The target is a phosphotransferase from the bacterial family Vibrionaceae. The site of interest spans helices, strands and loops, where aromatic and aliphatic side chains lie alongside several charged ones.

Target sequence: MNNSVLRRVKQQRDYLASSEATHSHTPLTSRQLIHGDFHHFNVFFDSNRTVSDVIDWDLVQNMPPAYELARACMYMFDLELHRSLALLKGYMSVKPLSRLELNDGAKAWAVYADHHVWALEEVFLKNNTAAQKFIPQRDFVPFMEQWSQIESVLF

The binder is a 63-residue minibinder with three helices, and it starts as: MKRRRKDDFDDDVLVAALLELASSKNPRRRRLFALALGAPEGDDLTKESVKREGRAFNEESRS

Computed backbone of the complex, before any changes:
């Protein structure tokens, strides 16, 4: 096992053990029906590069919209600042969100994001060595630390 | 089939397409953005009504 992977695993484990808040978050802001699984694999485009379909509506659930936005920015953009800001500003042109609402919904997602270990499980528990390329080589950074960077620029 | 997944495009094209949906002059397209990213408005919204509306958009876009 790569020393950088071992360091990342220890950092993630230590963070998750540091408080009970890392294991759950009850949203404090208004919930509404969200798609529940919005990301680029569920979006189709026509020949004019416009959205033609959004699929997989089976996971519709009641959550703050910032939960889905945070999840989408992570999966689609790896929290890259420019693209994340563009999506958030586009959403807010339809429905304004306060900094409190963005923070609260993102915390609900952060619980899942900070427990994201599927590649480690595939490689080390299931012996799926093909998944090794999906293990991040960078240090573990809690989701809310990354998200606060986006919030500070947006507000 | 006329529809394509994002894998044929880079992230900038994806962002531009989502922003076009959000700012579209077509109120149905703006409604799709709201449904997909969690801002649907209306009385009597349920999980089933949101699923039905999202699926109906797909059918209309193919006609």
């Amino acid at each position: 096992m790569n020393n950088s992977v071992l360091r990342r695993v220890k950092q993630q484990r230590d963070y998750l053990a540091s408080s009970e808040a890392t294991h759950s978050h009850t949203p404090l802001t208004s919930r509404q029906l969200i798609h529940g699984d919005f990301h680029h694999f569920n979006v189709f485009f026509d020949s004019n590069r416009t959205v033609s379909d959004v699929i997989d509506w089976d996971l519709v659930q009641n959550m703050p919209p910032a939960y889905e936005l945070a999840r989408a920015c992570m999966y689609m953009f790896d929290l890259e600042l420019h693209r994340s800001l563009a999506l958030l500003k586009g959403y807010m042109s339809v429905k304004p969100l306060s900094r409190l609402e963005l923070n609260d919904g993102a915390k609900a997602w952060a619980v899942y994001a900070d427990h994201h270990v599927w590649a480690l499980e595939e490689v080390f528990l299931k012996n799926n060595t093909a998944a090794q390329k999906f293990i991040p080589q960078r240090d573990f950074v809690p989701f809310m630390e990354q998200w606060s960077q986006i919030e500070s620029v947006l507000f | 089939m006329k529809r394509r997944r994002k894998d044929d495009f880079d992230d900038d094209v994806l962002v531009a397409a989502l922003l076009e949906l959000a700012s579209s002059k077509n109120p149905r397209r703006r409604r799709l953005f709201a449904l997909a990213l969690g801002a649907p408005e209306g009385d009597d919204l349920t999980k089933e009504s949101v699923k039905r509306e999202g699926r109906a958009f797909n059918e209309e876009s193919r006609s």

Nothing here has been measured in a laboratory: the structures and all effects on binding are computed predictions. Each design is made from the current lead, the best sequence up to that point, and is compared with it.

What happens on mutating leucine 21 to phenylalanine in the binder's first helix?

Prediction: Computed binding goes down, and the starting sequence remains the current lead. Leu21 rests against the target's Val51. Phenylalanine is also hydrophobic, but its rigid ring may be too bulky for this spot. The mutant cannot be placed reliably on the target, so its contacts are unknown.

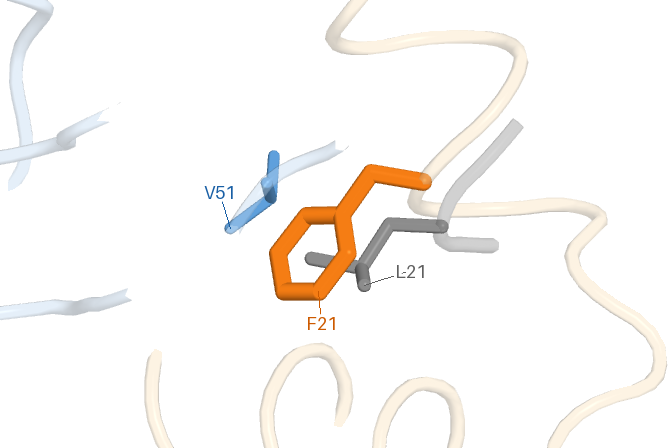
Leucine 21 to phenylalanine beside target Val51; close-ups show the old side chain in gray, the new in orange and target residues in blue. Each close-up shows one of several predicted models, with close polar atoms joined by dashes; the description keeps to bonds found in a majority of the models.

How does a smaller side chain fare, with leucine 21 to valine?

Prediction: This design is a much poorer predicted binder and is dropped. Its position on the target is uncertain. Valine is shorter than leucine and less favorable in a helix, so it may fall short of target Val51 or unsettle the binder's first helix.

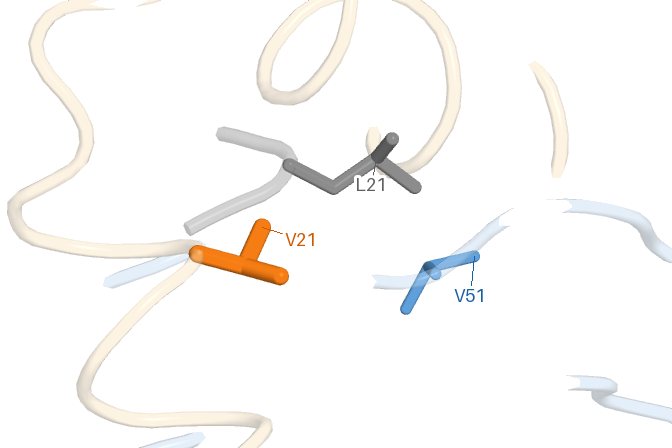
Leucine 21 to valine, with target Val51.

What is the combined effect of arginine 4 to methionine, arginine 29 to serine and alanine 39 to glutamine?

Prediction: The set is predicted to diminish binding greatly and is not kept. In the current lead, loop residue Arg4 grazes target Phe44, Arg29 in the second helix hydrogen-bonds to the backbone of target Val51, and loop residue Ala39 lies against target Tyr91 and Lys95. Serine may be too short for that hydrogen bond, or glutamine too large for alanine's space. With no dependable complex to inspect, no single mutation can be blamed.

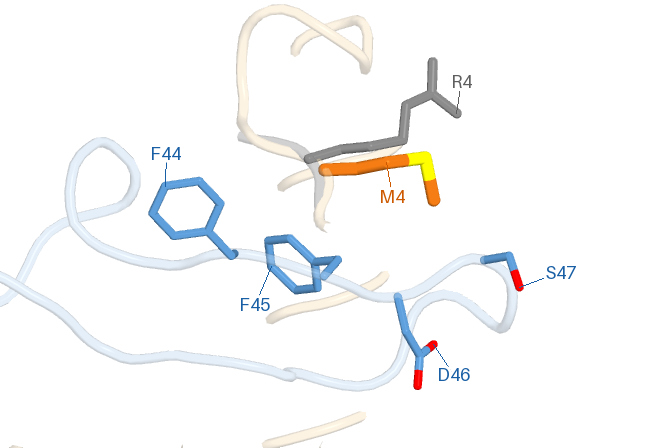
Arginine 4 to methionine, near target Phe44, Phe45, Asp46 and Ser47.

What does a charge do at position 21, with leucine 21 to arginine?

Prediction: The design is predicted to bind far more weakly, so Leu21 stays. No clear binding arrangement emerges. A long, charged side chain is probably a poor partner for the target's nonpolar Val51, since burying a charge means stripping away its water.

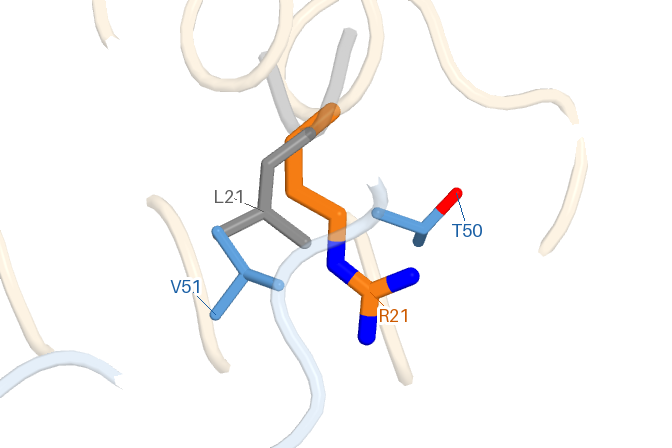
Leucine 21 to arginine, next to target Thr50 and Val51.

What follows from mutating leucine 37 to valine in the second helix?

Prediction: This design is predicted to bind more tightly and becomes the current lead. Leu37 touches target Phe38, Leu69 and Tyr91, whereas Val37 keeps only the aromatic partners. Binder Pro40 now meets target Leu33, while binder Leu32 leaves target Trp57 and the backbone of binder Gly38 loses its hydrogen bond to target Tyr91. The shorter side chain may sit more comfortably among the rings, though these contact changes do not clearly explain the gain.

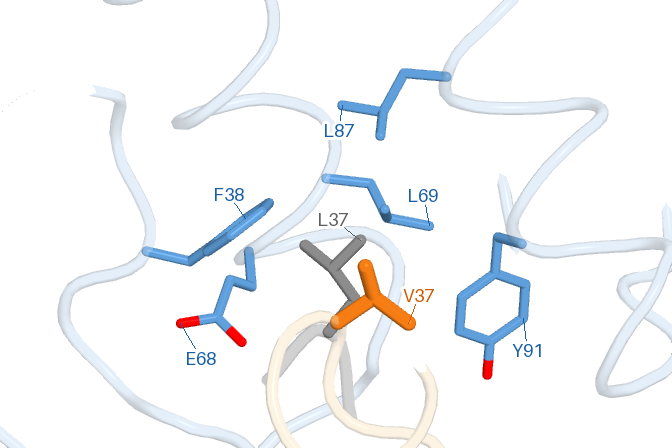
Leucine 37 to valine, among target Phe38, Leu69, Leu87 and Tyr91.

How do valine 13 to isoleucine, leucine 35 to methionine and alanine 36 to valine fare together?

Prediction: Computed binding goes down sharply, and none is carried forward. Val13 in the binder's first helix contacts target Arg49. In its second helix, Leu35 leans on target Trp57, and Ala36 on target Phe38 and Val54. The mutant gives no trustworthy complex. All three mutations preserve hydrophobic character, which suggests a problem of shape, perhaps crowding at position 36, but their effects cannot be separated.

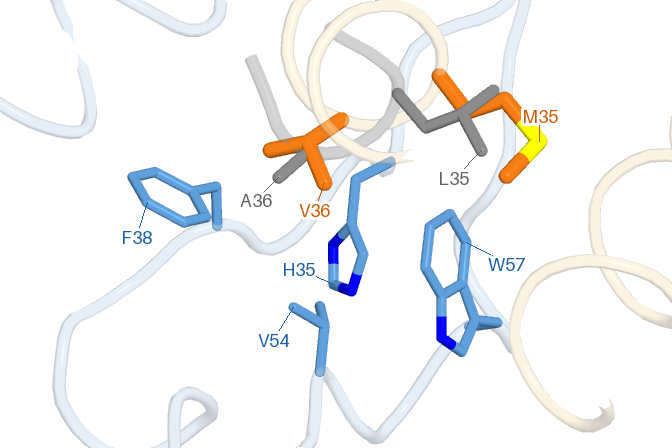
Alanine 36 to valine and leucine 35 to methionine, with target His35, Phe38, Val54 and Trp57.

What is the effect of valine 15 to alanine in the first helix?

Prediction: The mutation is predicted to boost binding and joins Val37 in the current lead. Like valine, Ala15 contacts target Phe77 and Arg83. Elsewhere, binder Ala22 and Asn58 gain contacts with target Gly90 and Ile55 respectively, and the backbone of binder Gly54 hydrogen-bonds to target Trp57. Losses include the salt bridge from binder Arg62 to target Asp53. Alanine favors helices and takes little room, so it may let this helix settle closer to the target.

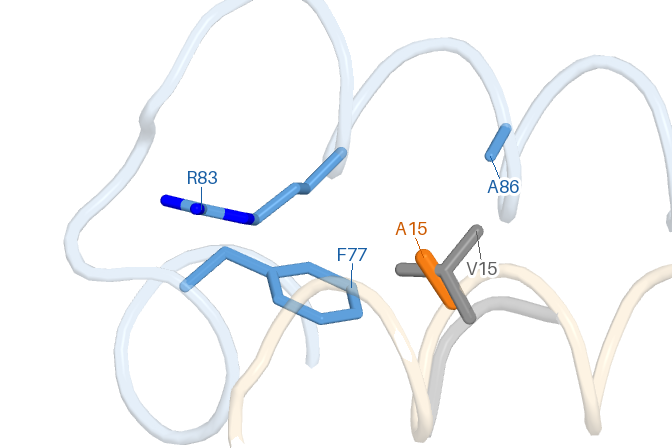
Valine 15 to alanine, facing target Phe77, Arg83 and Ala86.

What comes of aspartate 11 to arginine in the first helix, with glycine 54 to alanine and asparagine 58 to arginine in the third?

Prediction: The result is a poorer predicted binder and is set aside. Asp11 lies against target Phe77 and Arg83; Arg11 stays beside Arg83 and hydrogen-bonds to the backbone of target Met76. Ala54 touches target Trp57 without glycine's backbone hydrogen bond. Arg58 forms a salt bridge with target Asp53, replacing asparagine's hydrogen bonds to that residue and the backbone of target Val54. Any of these exchanges could contribute to the decline.

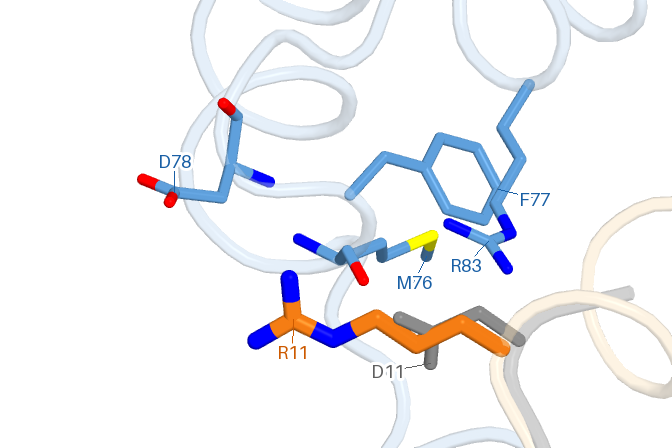
Aspartate 11 to arginine, with target Met76, Phe77, Asp78 and Arg83.

What if aspartate 11 to arginine and glycine 54 to alanine come with serine 61 to asparagine instead?

Prediction: This design is also predicted to bind more weakly, leaving the current lead unchanged. Arg11 hydrogen-bonds to the backbone of target Met76 and Phe77 while touching Arg83, and Ala54 again meets target Trp57. In the third helix, position 61 trades a hydrogen bond with target Asp53 for one with the backbone of target Ser52. The two shared mutations are natural suspects, but neither design separates them.

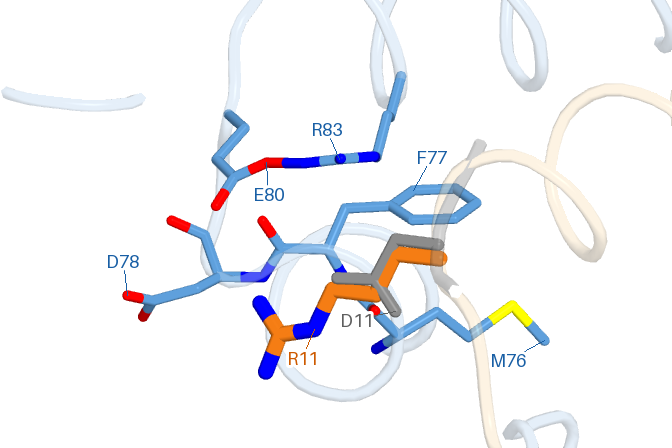
Aspartate 11 to arginine, near target Met76, Phe77, Asp78, Glu80 and Arg83.

What does aspartate 11 to arginine do alone?

Prediction: Computed binding goes down, so Asp11 is retained. Arg11 gains a hydrogen bond to the backbone of target Met76 and still touches target Phe77 and Arg83, but binder Phe9 loses its contacts with target Phe45 and Arg49. Swapping a negative charge for a positive one beside Arg83 plausibly causes repulsion, which the added hydrogen bond may not offset.

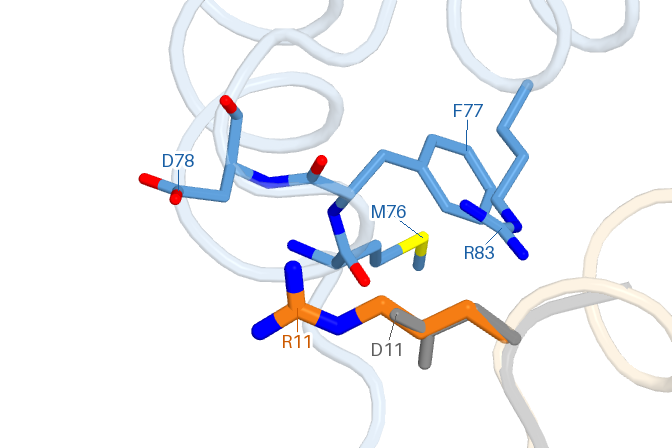
Aspartate 11 to arginine, beside target Met76, Phe77, Asp78 and Arg83.

How does the binder respond to phenylalanine 9 to leucine, in the loop before its first helix?

Prediction: The mutation is predicted to diminish binding and is discarded. Phe9 rests on target Phe45 and Arg49, whereas Leu9 finds no lasting partner. A flat aromatic ring can lie against another ring or an arginine side chain, and leucine probably lacks the reach and shape to do so here.

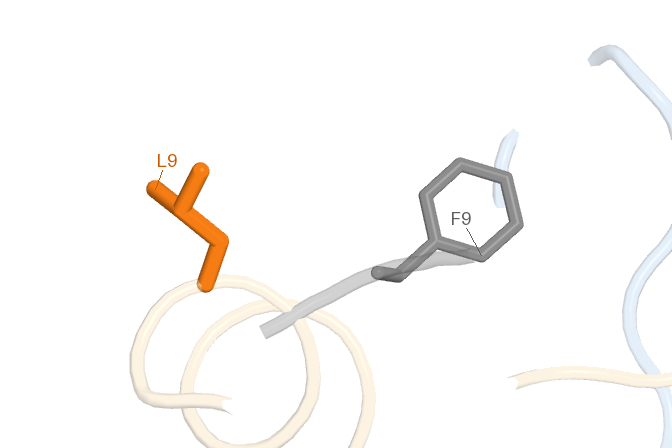
Phenylalanine 9 to leucine, with the old binder overlaid on the new pose and no target residue near enough to draw.

What results from combining aspartate 7 to histidine, alanine 22 to glutamine and leucine 32 to methionine?

Prediction: The design is predicted to bind much more weakly and goes no further. In the current lead, loop residue Asp7 makes no persistent target contact, Ala22 in the first helix sits against target Gly90, and Leu32 in the second touches target Val54. A close approach to glycine may leave no room for glutamine. That remains a guess, because the mutations come together and the new complex cannot be modelled with confidence.

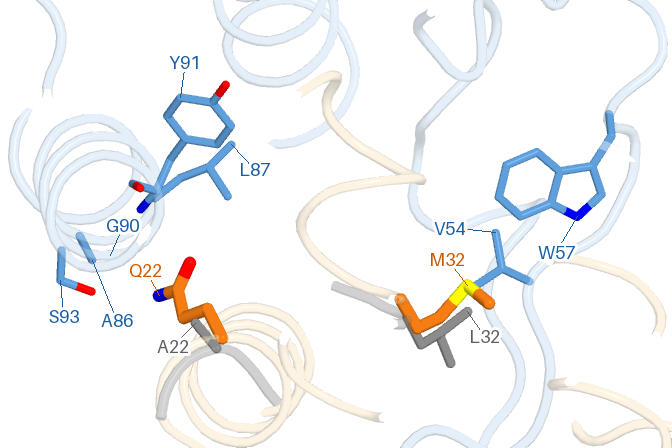
Alanine 22 to glutamine and leucine 32 to methionine, with target residues including Val54, Trp57, Gly90 and Tyr91.

How does a design with arginine 4 to valine, serine 23 to arginine and asparagine 58 to arginine fare?

Prediction: It is a better predicted binder, and all three mutations enter the current lead. Val4 nestles against target Phe45, where Arg4 makes a hydrogen bond between backbones. In the first helix, Arg23 reaches target Ser93, whereas Ser23 has no regular partner. Arg58 only brushes target Ser52 and Asp53, giving up asparagine's hydrogen bonds. Nonpolar contact at position 4 or longer reach at 23 could explain the gain, but no design isolates either.

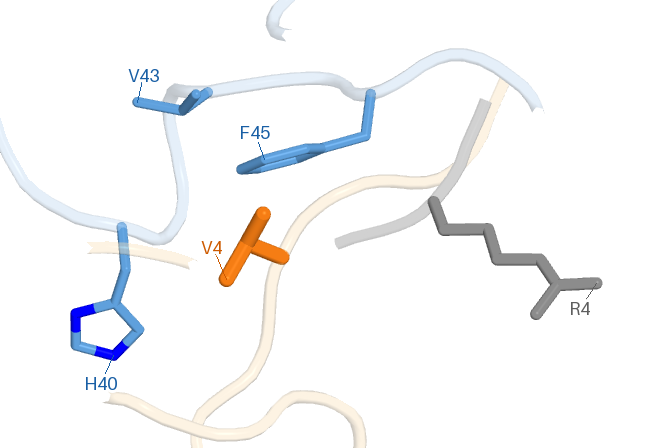
Arginine 4 to valine near target His40, Val43 and Phe45, with the old binder overlaid on the new pose.

What happens with aspartate 11 to arginine, alanine 34 to leucine and glutamate 41 to proline?

Prediction: Computed binding goes down, and the current lead stands. Leu34 in the second helix makes fuller contact with target Val94 than alanine does, and loop residue Pro41 newly meets target Gln32. However, binder Arg23, Phe33 and Ala39 lose their respective contacts with target Ser93, Val94 and Tyr91. Arg11 again sits beside target Arg83 and, being unfavorable alone, probably contributes.

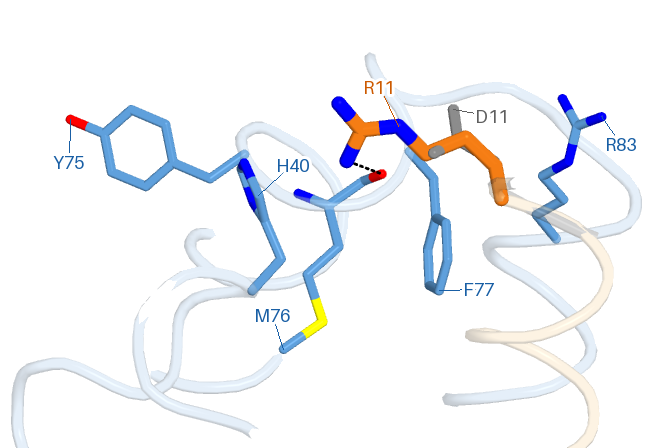
Aspartate 11 to arginine, among target His40, Tyr75, Met76, Phe77 and Arg83.

What does leucine 21 to phenylalanine do in the current lead?

Prediction: It yields a far poorer predicted binder and is not adopted. This time the complex can be modelled: Phe21 keeps leucine's contact with target Val51 and adds target Phe38 and Val54, while binder Arg23 loses target Ser93. These contacts do not explain so large a drop, although the ring may fit only with strain.

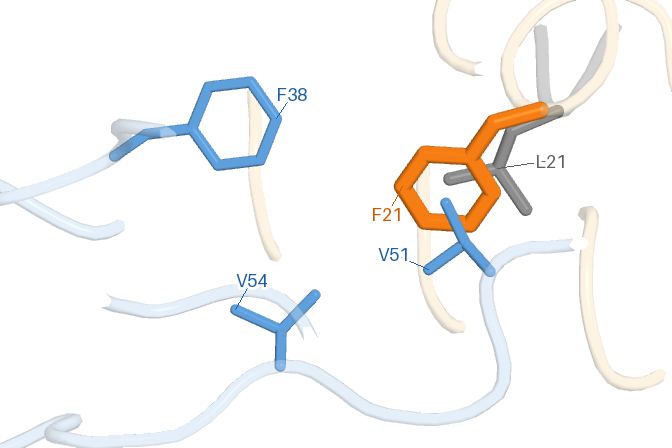
Leucine 21 to phenylalanine, with target Phe38, Val51 and Val54.

What is the effect of leucine 14 to histidine in the first helix?

Prediction: The mutation is predicted to diminish binding severely, so Leu14 stays. Leucine lies among target Phe45, Met76 and Phe77, and with histidine the binder has no well-defined position. Histidine's polar ring nitrogens probably find few hydrogen-bond partners in this hydrophobic patch.

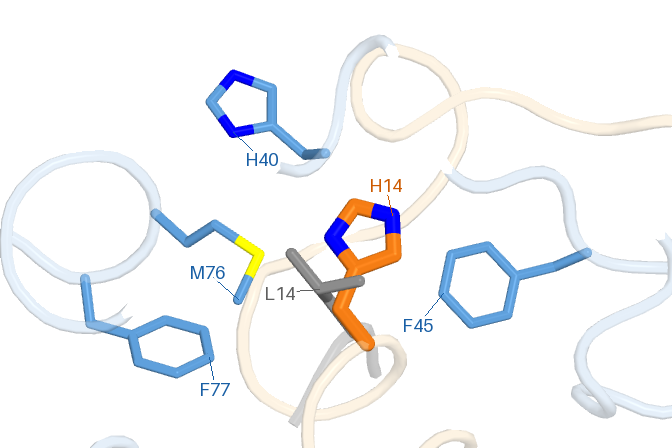
Leucine 14 to histidine, near target His40, Phe45, Met76 and Phe77.

The best design overall carries arginine 4 to valine, valine 15 to alanine, serine 23 to arginine, leucine 37 to valine and asparagine 58 to arginine. It is predicted to bind far more tightly than the starting binder, with a confidently modelled interface.

Its sequence is: MKRVRKDDFDDDVLAAALLELARSKNPRRRRLFALAVGAPEGDDLTKESVKREGRAFREESRS

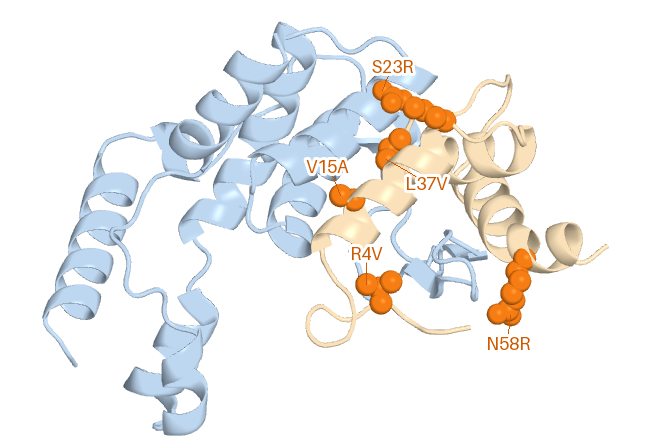
The whole final complex, with the target in pale blue, the binder in pale orange and side chains that differ from the start as orange spheres.

For this target, the predictions favor a hydrophobic binder face with closely matched side-chain sizes. Position 9 prefers an aromatic ring against target Phe45. Leucine suits position 14, among target Phe45, Met76 and Phe77, and position 21, against target Val51. Smaller residues do better in two places: alanine at 15, beside target Phe77 and Arg83, and valine at 37, beside target Phe38 and Tyr91.

In the final model, binder Asp11 and Asp12 face target Arg83, with Asp12 forming a salt bridge. Binder Phe33 covers the target helix around Tyr91, while binder Leu32, Leu35, Val50 and Lys51 gather around target Trp57. Support for the binder's small Ala22, Ala36 and Ala39, its hydrogen-bonding Arg29, and its Val4, Arg23 and Arg58 is more tentative, coming only from grouped mutations.

The predictions argue against arginine at binder position 11, histidine at 14, leucine at 9, and a bulkier, shorter or charged replacement at 21. They also favor judging each mutation by the whole interface, since an added contact or hydrogen bond can accompany weaker predicted binding.